The target is a BolA family transcriptional regulator from Pseudomonadota, or possibly one domain of it.

Target sequence: MTVSLQDNIKKRLIEQFHPESLTVTDDSHRHRGHPGAQSGGHFSIHIVSHAFTNKTLIERHRMIYSALSEWMNTGIHALQIHATTPDEKKDVARRRW

Starting antibody Fv, numbered sequentially along each chain: VH: QVQLVQSGAEVKKPGASVKVSCRASGYTITRDTIHWVRQAPGQGLEWMGWSNARFDASNYTQKFQGRVTLTTDTSINTAYMELSRLRPDDTAVYYCARRSSYGAGIKLFDPWGQGTLVTVSS VL: QSVLTQPPSASGSPGQSVTISCTGTSNDIGKNSYVSWYQHHPGKAPKLMIYENSKRPSGVPDRFSGSKSGNTASLTVSGLQAEDEADYYCNSYDLSSTYVFGGGTKLTVL

Co-folded model of the target and the binder:
Amino acid sequence: MTVSLQDNIKKRLIEQFHPESLTVTDDSHRHRGHPGAQSGGHFSIHIVSHAFTNKTLIERHRMIYSALSEWMNTGIHALQIHATTPDEKKDVARRRW
Amino acid sequence: QVQLVQSGAEVKKPGASVKVSCRASGYTITRDTIHWVRQAPGQGLEWMGWSNARFDASNYTQKFQGRVTLTTDTSINTAYMELSRLRPDDTAVYYCARRSSYGAGIKLFDPWGQGTLVTVSS
Amino acid sequence: QSVLTQPPSASGSPGQSVTISCTGTSNDIGKNSYVSWYQHHPGKAPKLMIYENSKRPSGVPDRFSGSKSGNTASLTVSGLQAEDEADYYCNSYDLSSTYVFGGGTKLTVL
């Protein structure tokens, strides 16, 4: 059974961050005309994890890039990252209601 | 006082299946992955795979693809490893271990279960 | 899949020091900053001795120490005691998303 890059990214993030929620989206079709698009994929990541507690946005991005480093420049061209803690997710939900 | 307690030793014939349980206490198994490692007689530790209860996700080495099933039952805080089509060289002590995701040292195994001897013989 | 190379055996007299090496590559030990070491007495669960290259969990005596330089990690056991006779395994995460143990080192206390 072949495991896609998207599935590998998801499994790595589950393993490394034990998230409470995780969505990995392959956005490559929306960026096909962008410079470098043919050299790798574009992914969007929405991740909620206690691992980001007391981490700045820059630190959270570095943690995620480090976890995915083996695919940077070989399969991942660009990442859009939304990394929050469970408490921050609760604050967003309260704003909707 | 996190503990992992495994099911007892089993004797199986070639071609059978075995299902080893690993019950966690002191934490909820949805927070971390459970890994499975085995040791055949006279051999070192061999990593088999992991499962995550929250996402119903697993990963394992290619060696075991098609023969291993890693599952969880969150209602009893228990992980399972099932190995099918057993062969005599599957005789080993099978361990479960928690992998923690917190802190800078998140790539460690602690604690380990006590081990389950599975003997495969005719 | 990566291989972590350990000497198959090591030995020392009570009170002496022994160092066990664990050599990998730039794709595992050299890239990954976190190596762990496990002690395994036959018939018991493996026990974590060193994490994050050099840190000891609570309850592990300070005569166990770890270090890492380049592609090589080392476990040093000083003040050897009879109960230190066991198998010792290093562990690291490799680029293929698998966990790799060293082949193990049987430590004999003479």

All structures and outcomes described here are model predictions, and none has been tested by experiment.

The first step is heavy-chain Thr33Pro, in CDR-H1, and predicted binding falls sharply. Threonine here rests against the target's His18, a loop residue just beyond a helix. With proline, the complex can no longer be modelled reliably. Proline removes both the hydroxyl and the backbone NH and restricts the chain, so either lost chemistry or altered loop shape could be responsible. The starting design remains the template, the best design so far and the basis for the next replacement.

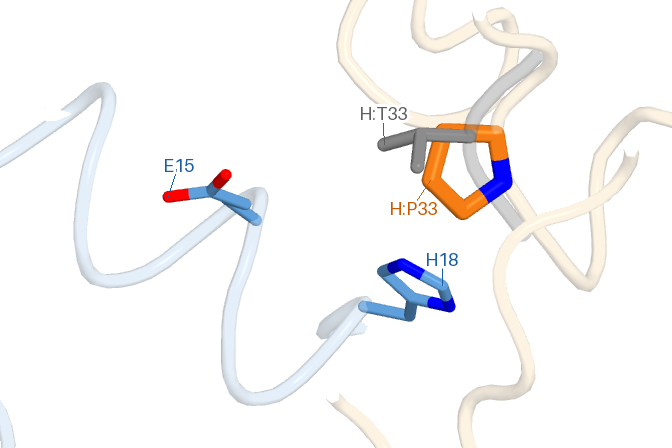
Heavy-chain Thr33Pro laid onto the earlier design's pose near Glu15 and His18, with the old side chain gray, the new one orange and target residues blue. Dashes in these pictures mark polar contacts in a single prediction; the description keeps to bonds found in a majority of the models.

Introduced into CDR-H2, heavy-chain Ser58Val leaves predicted affinity about the same. Serine hydrogen-bonds to the target's Lys11 through a backbone contact, and valine does likewise. Such a bond need not depend on the side chain at position 58, which probably explains the tolerance. With no gain, the template keeps serine.

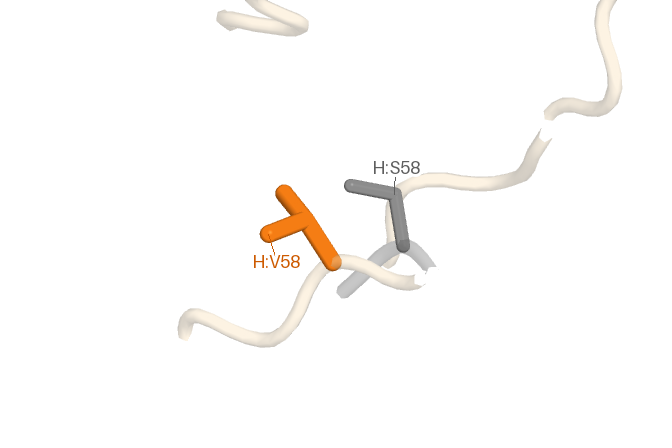
Heavy-chain Ser58Val, with no target residue close enough to be drawn.

Relative to the template, heavy-chain Asp32Gly + Phe55Leu is predicted to disfavor complex formation. Asp32 in CDR-H1 lies against the target's His18 and hydrogen-bonds to it. Phe55 in CDR-H2 covers a patch formed by the target's Ile14, Pro19, Ser21 and Leu22. The variant has no dependable pose. Glycine gives up a polar side chain and leucine offers less surface than an aromatic ring, but their effects cannot be separated. Neither is kept.

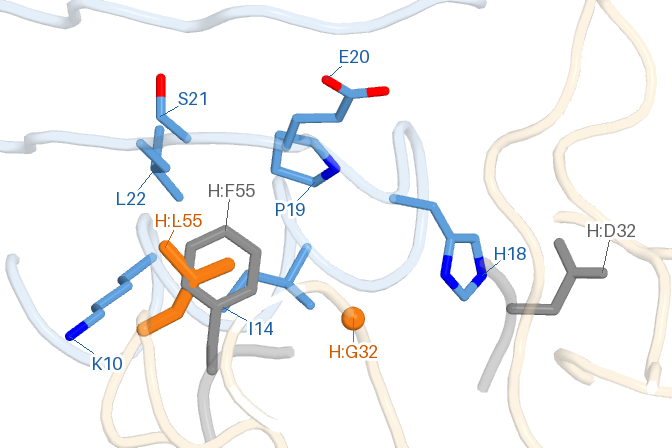
Heavy-chain Asp32Gly + Phe55Leu, with the target's Lys10, Ile14 and His18 through Leu22.

With heavy-chain Phe55Tyr + light-chain Ser96Phe, predicted engagement with the target fades. Tyrosine adds a hydroxyl to the ring that covers the largely nonpolar patch around the target's Ile14 and Leu22. Phenylalanine brings bulk to a CDR-L3 position that had no stable target contact. Either might disturb the fit, and the modelled complex is too uncertain to say which. The template is unchanged.

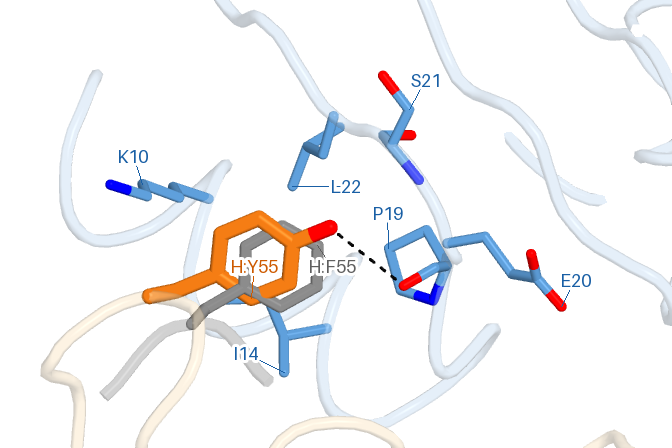
Heavy-chain Phe55Tyr, with the target's Lys10, Ile14 and Pro19 through Leu22.

In silico, heavy-chain Trp50Phe should lower affinity greatly. This CDR-H2 tryptophan lies across Lys11, Ile14 and Glu15 on one face of the target helix, and with phenylalanine the model finds no convincing placement. The broad indole can cover the aliphatic parts of charged side chains as well as the isoleucine, and a single ring is probably too small to do so. Tryptophan stays.

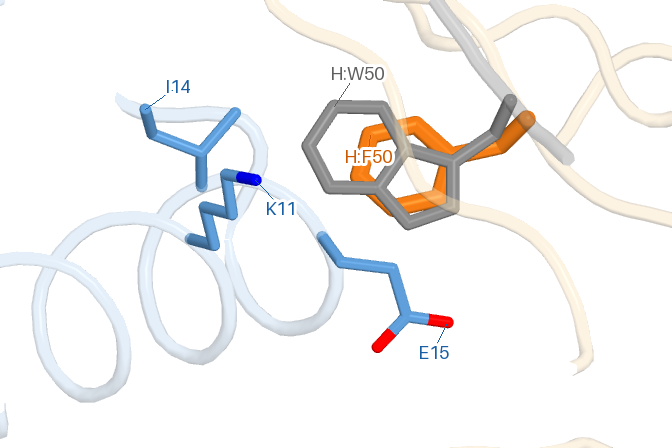
Heavy-chain Trp50Phe, with the target's Lys11, Ile14 and Glu15.

The heavy-chain Ser101Pro variant, in CDR-H3, is judged about equivalent to the template in predicted binding. Serine leans on the target's His18, whereas proline makes no lasting contact with the target. This particular contact therefore appears dispensable. The replacement is not adopted.

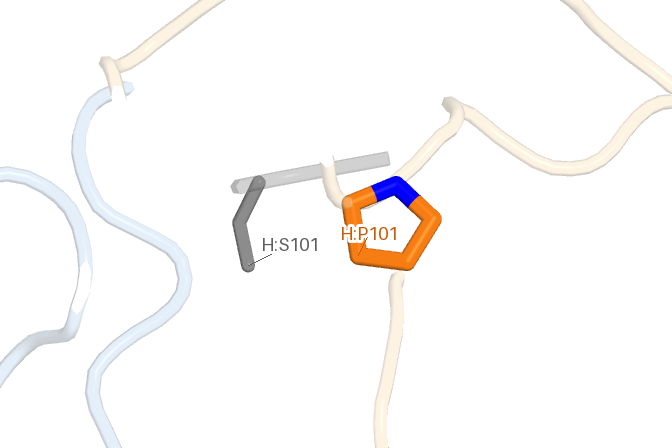
Heavy-chain Ser101Pro, with the old binder laid onto the new pose and no target residue close enough to be drawn.

For heavy-chain Ala57Phe, the predicted direction of binding is steeply downward. The small CDR-H2 alanine only grazes the target's Ile14, and the phenylalanine variant cannot be placed with confidence. A light contact need not mean there is space to fill, and the ring may crowd the helix or the neighboring binder residues. The template retains alanine.

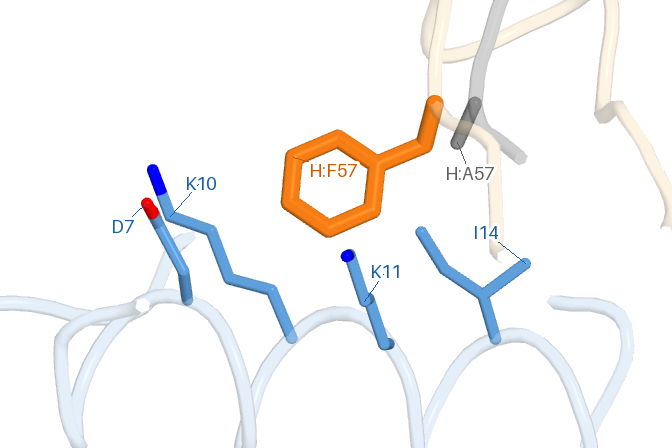
Heavy-chain Ala57Phe, with the target's Asp7, Lys10, Lys11 and Ile14.

Introduced into CDR-H3, heavy-chain Arg99Lys largely conserves predicted affinity. Arginine at this stage just brushes the target's Glu15, Gln16 and His18, while lysine hydrogen-bonds to the backbone of Glu15. Both are long and positively charged, which plausibly suits the exposed carbonyls at the end of a helix. The new bond brings no clear advantage, so arginine stays.

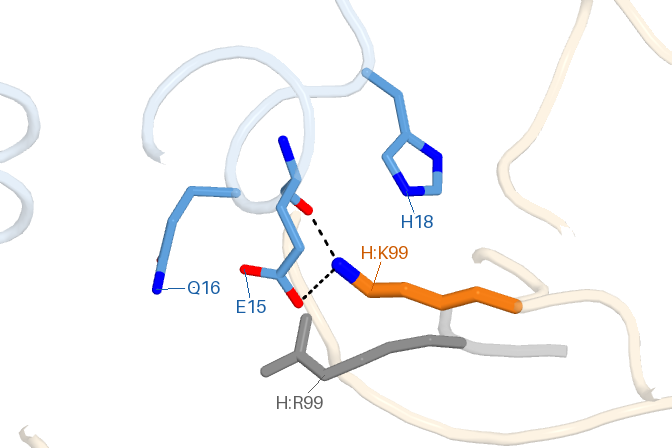
Heavy-chain Arg99Lys, with the target's Glu15, Gln16 and His18.

Compared with the template, heavy-chain Gly103Asn is predicted to favor complex formation strongly. Neither residue at this CDR-H3 position holds a steady contact with the target, and the gains appear elsewhere. Heavy-chain His35 now sits against the target's Glu15 and hydrogen-bonds to it, and heavy-chain Lys107 hydrogen-bonds to the target's Gln16. Asparagine is less flexible than glycine, so it may settle the loop into a shape that seats the helix better. This variant becomes the template.

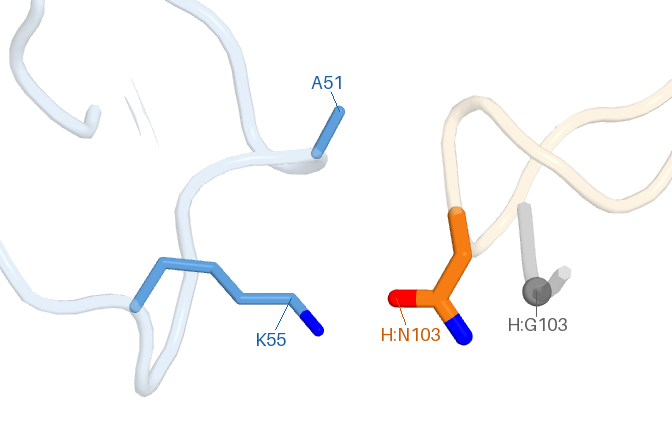
Heavy-chain Gly103Asn, with the target's Ala51 and Lys55.

With heavy-chain Ile106Ser + Leu108Val, engagement with the target is expected to strengthen. Both CDR-H3 side chains become smaller, and neither has a persistent target contact before or after. Elsewhere, heavy-chain Thr33 gains a backbone hydrogen bond with the target's His18, light-chain Ser96 gains one with Arg12, and light-chain Ser97 adds a hydrogen bond to Gln16. Less bulk in the loop may let both chains settle against the target, although neither replacement can be credited alone. Both join Asn103 in the new template.

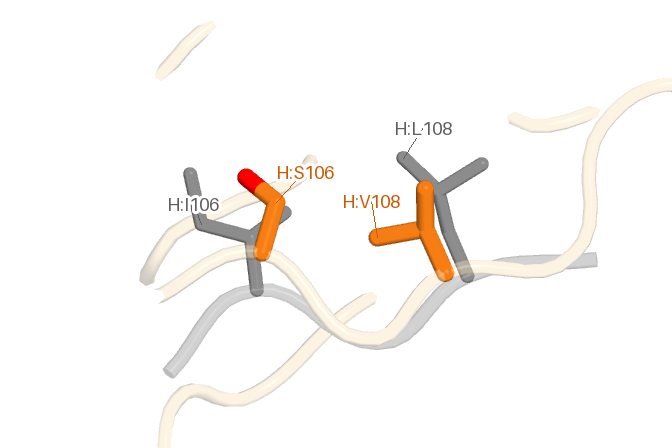
Heavy-chain Ile106Ser + Leu108Val, with no target residue close enough to be drawn.

In silico, heavy-chain Arg54His + light-chain Ser97Gly should leave affinity about where it is. In CDR-H2, arginine's packing against the target's Glu20 gives way to a hydrogen bond from histidine to that residue's backbone. In CDR-L3, serine's hydrogen bonds to the target's Arg12 and Gln16 disappear, and glycine only skims Arg12. Heavy-chain Arg31 meanwhile comes to rest on the target's His18 and Glu20. The gains may offset the losses, or each change may matter little. The pair is not carried forward.

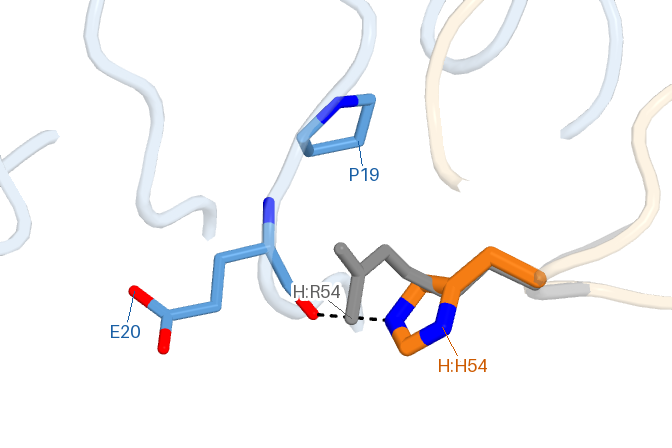
Heavy-chain Arg54His, with the target's Pro19 and Glu20.

The heavy-chain Ala57Tyr variant is judged worse than the template in predicted binding. Where alanine hardly reaches the target's Ile14, tyrosine lies against Lys10, Lys11 and Ile14 and hydrogen-bonds to Asp7. The added contacts do not account for the decline. Together with the earlier phenylalanine result, it suggests that accommodating a large ring here costs more than the ring returns. Alanine is retained.

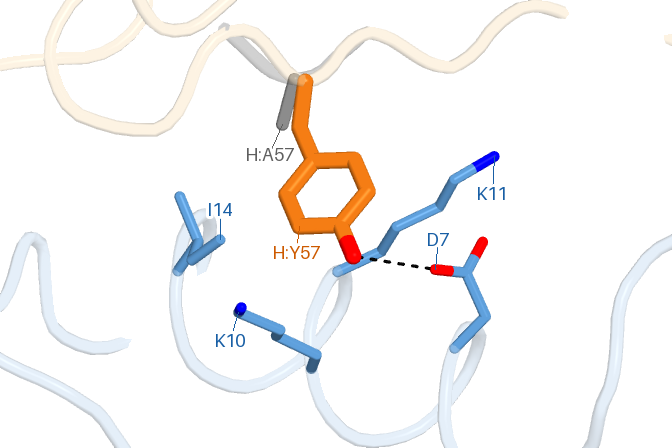
Heavy-chain Ala57Tyr, with the target's Asp7, Lys10, Lys11 and Ile14.

For heavy-chain Phe55Leu + Ala104Pro, predicted binding moves downward. Leucine keeps the target's Ile14 and Pro19 but no longer reaches Ser21 or Leu22. In CDR-H3, alanine's glancing contact with the target's Ala51 grows into proline packing against Phe17, Ala51 and Met63. Heavy-chain Ala57 closes on Ile14, while heavy-chain Thr33 loses its backbone hydrogen bond with His18. Every variant that replaces Phe55 has now fared worse, which points to the value of its ring, but each carries a second replacement that could share the blame. The template stands.

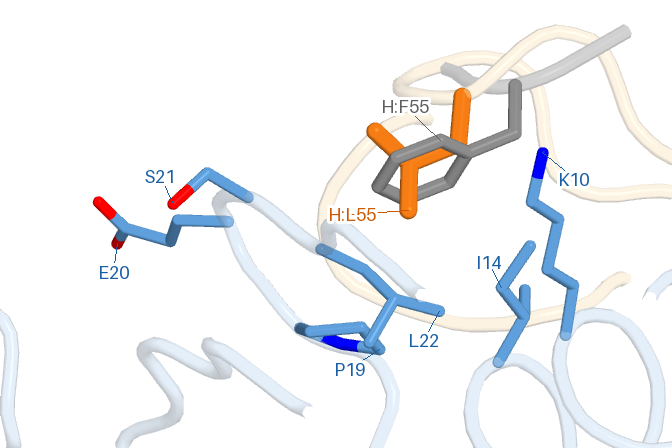
Heavy-chain Phe55Leu, with the target's Lys10, Ile14 and Pro19 through Leu22.

Placed in CDR-L3, light-chain Leu95Glu gives an essentially unchanged predicted affinity. Leucine makes only marginal contact with the target's Arg12, Ser69 and Glu70, and glutamate stays similarly loose beside Arg12 and Glu70. No salt bridge forms. A peripheral position near both a positive and a negative residue may have little to gain from a charge. Leucine remains.

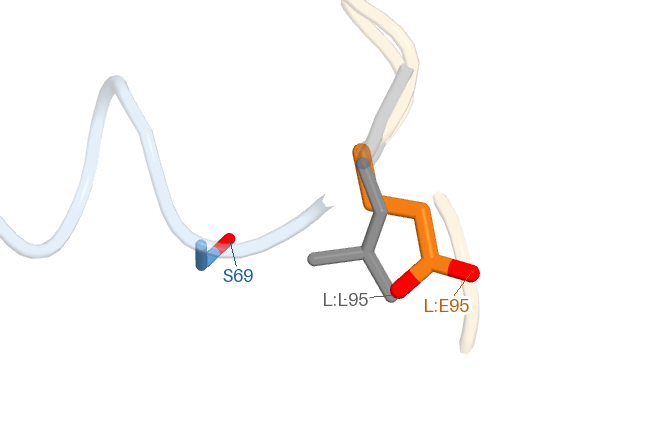
Light-chain Leu95Glu, with the target's Ser69.

Relative to the template, heavy-chain Asn52Lys is predicted to disfavor complex formation severely. The compact, neutral asparagine in CDR-H2 sits against the target's Ile14, which heavy-chain Trp50 and Phe55 also cover. With lysine, no trustworthy pose emerges. A long, charged side chain is probably hard to fit into this snug, nonpolar setting, and the replacement is discarded.

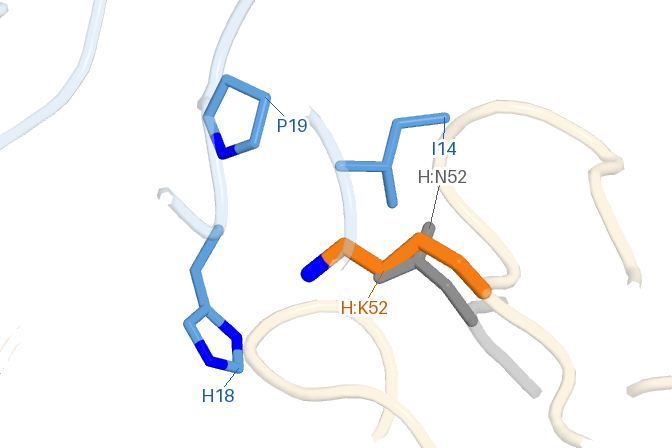
Heavy-chain Asn52Lys, with the target's Ile14, His18 and Pro19.

The heavy-chain Thr33Ala variant's predicted engagement with the target fades markedly. In the current template, threonine packs against the target's Glu15 and His18 and makes both backbone and side-chain hydrogen bonds with His18. The alanine variant yields no reliable complex. Alanine lacks proline's backbone restrictions yet also suffers a large loss, which suggests that threonine's branched, hydroxyl-bearing side chain is itself important. Threonine stays.

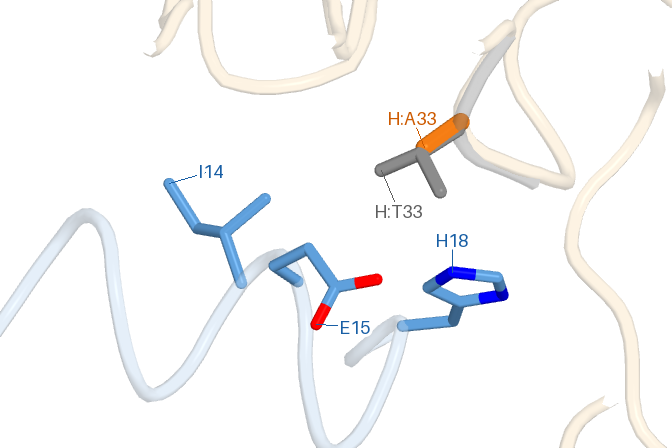
Heavy-chain Thr33Ala laid onto the earlier design's pose, with the target's Ile14, Glu15 and His18.

In silico, light-chain Ser97Ile should lower affinity. Serine nestles against the target's Arg12 and hydrogen-bonds to Arg12 and Gln16, whereas isoleucine keeps only a faint contact with Gln16. Light-chain Ser96 also loses its backbone hydrogen bond with Arg12, and light-chain Leu95 now packs against the target's Gln16, Ser66 and Ala67. Glycine at position 97 was tolerated, though with a second replacement, so the missing hydroxyl may not be the whole explanation. Isoleucine's bulk probably displaces the loop as well. The template keeps serine.

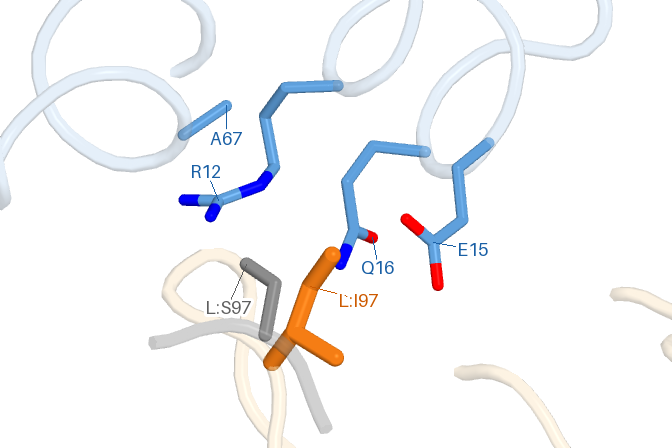
Light-chain Ser97Ile, with the target's Arg12, Glu15, Gln16 and Ala67.

The best design overall carries heavy-chain Gly103Asn + Ile106Ser + Leu108Val. Its interface is modelled with confidence, and its predicted binding is far better than that of the starting design.

Final sequence: VH: QVQLVQSGAEVKKPGASVKVSCRASGYTITRDTIHWVRQAPGQGLEWMGWSNARFDASNYTQKFQGRVTLTTDTSINTAYMELSRLRPDDTAVYYCARRSSYNAGSKVFDPWGQGTLVTVSS VL: QSVLTQPPSASGSPGQSVTISCTGTSNDIGKNSYVSWYQHHPGKAPKLMIYENSKRPSGVPDRFSGSKSGNTASLTVSGLQAEDEADYYCNSYDLSSTYVFGGGTKLTVL

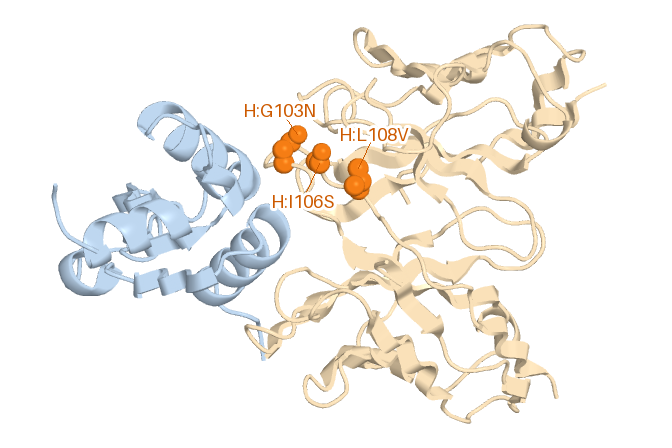
The whole final complex, with the target pale blue, the binder pale orange and the side chains that differ from the start as orange spheres.

The predictions favor a binder that grips the target's helix from Lys11 to Gln16 and the residues that follow it through Leu22. Around the target's Ile14, they favor a broad tryptophan at heavy-chain 50, a compact asparagine at 52 and, less certainly, phenylalanine at 55, with a small residue at 57.

The target's Glu15 and His18 call for polar partners. Heavy-chain Thr33 packs against both and is especially sensitive to replacement. Heavy-chain Asp32 hydrogen-bonds to His18, while heavy-chain His35 and light-chain Tyr99 hydrogen-bond to Glu15. In the final design, heavy-chain Arg99 forms a salt bridge with Glu15 and also bonds to His18 and the backbone of Glu15 and Gln16. Beside the target's Arg12 and Gln16, a small side chain is favored at light-chain 97, with serine supplying hydrogen bonds to both.

The predicted gains come from CDR-H3 positions without steady target contacts: asparagine at 103 and the smaller pair at 106 and 108, which appear to help other residues engage. Heavy-chain 58 and 101 and light-chain 95 tolerate the replacements tried, without benefit. The predictions argue against proline or alanine at heavy-chain 33, a smaller ring at 50, lysine at 52, aromatic bulk at 57 and a bulky nonpolar side chain at light-chain 97.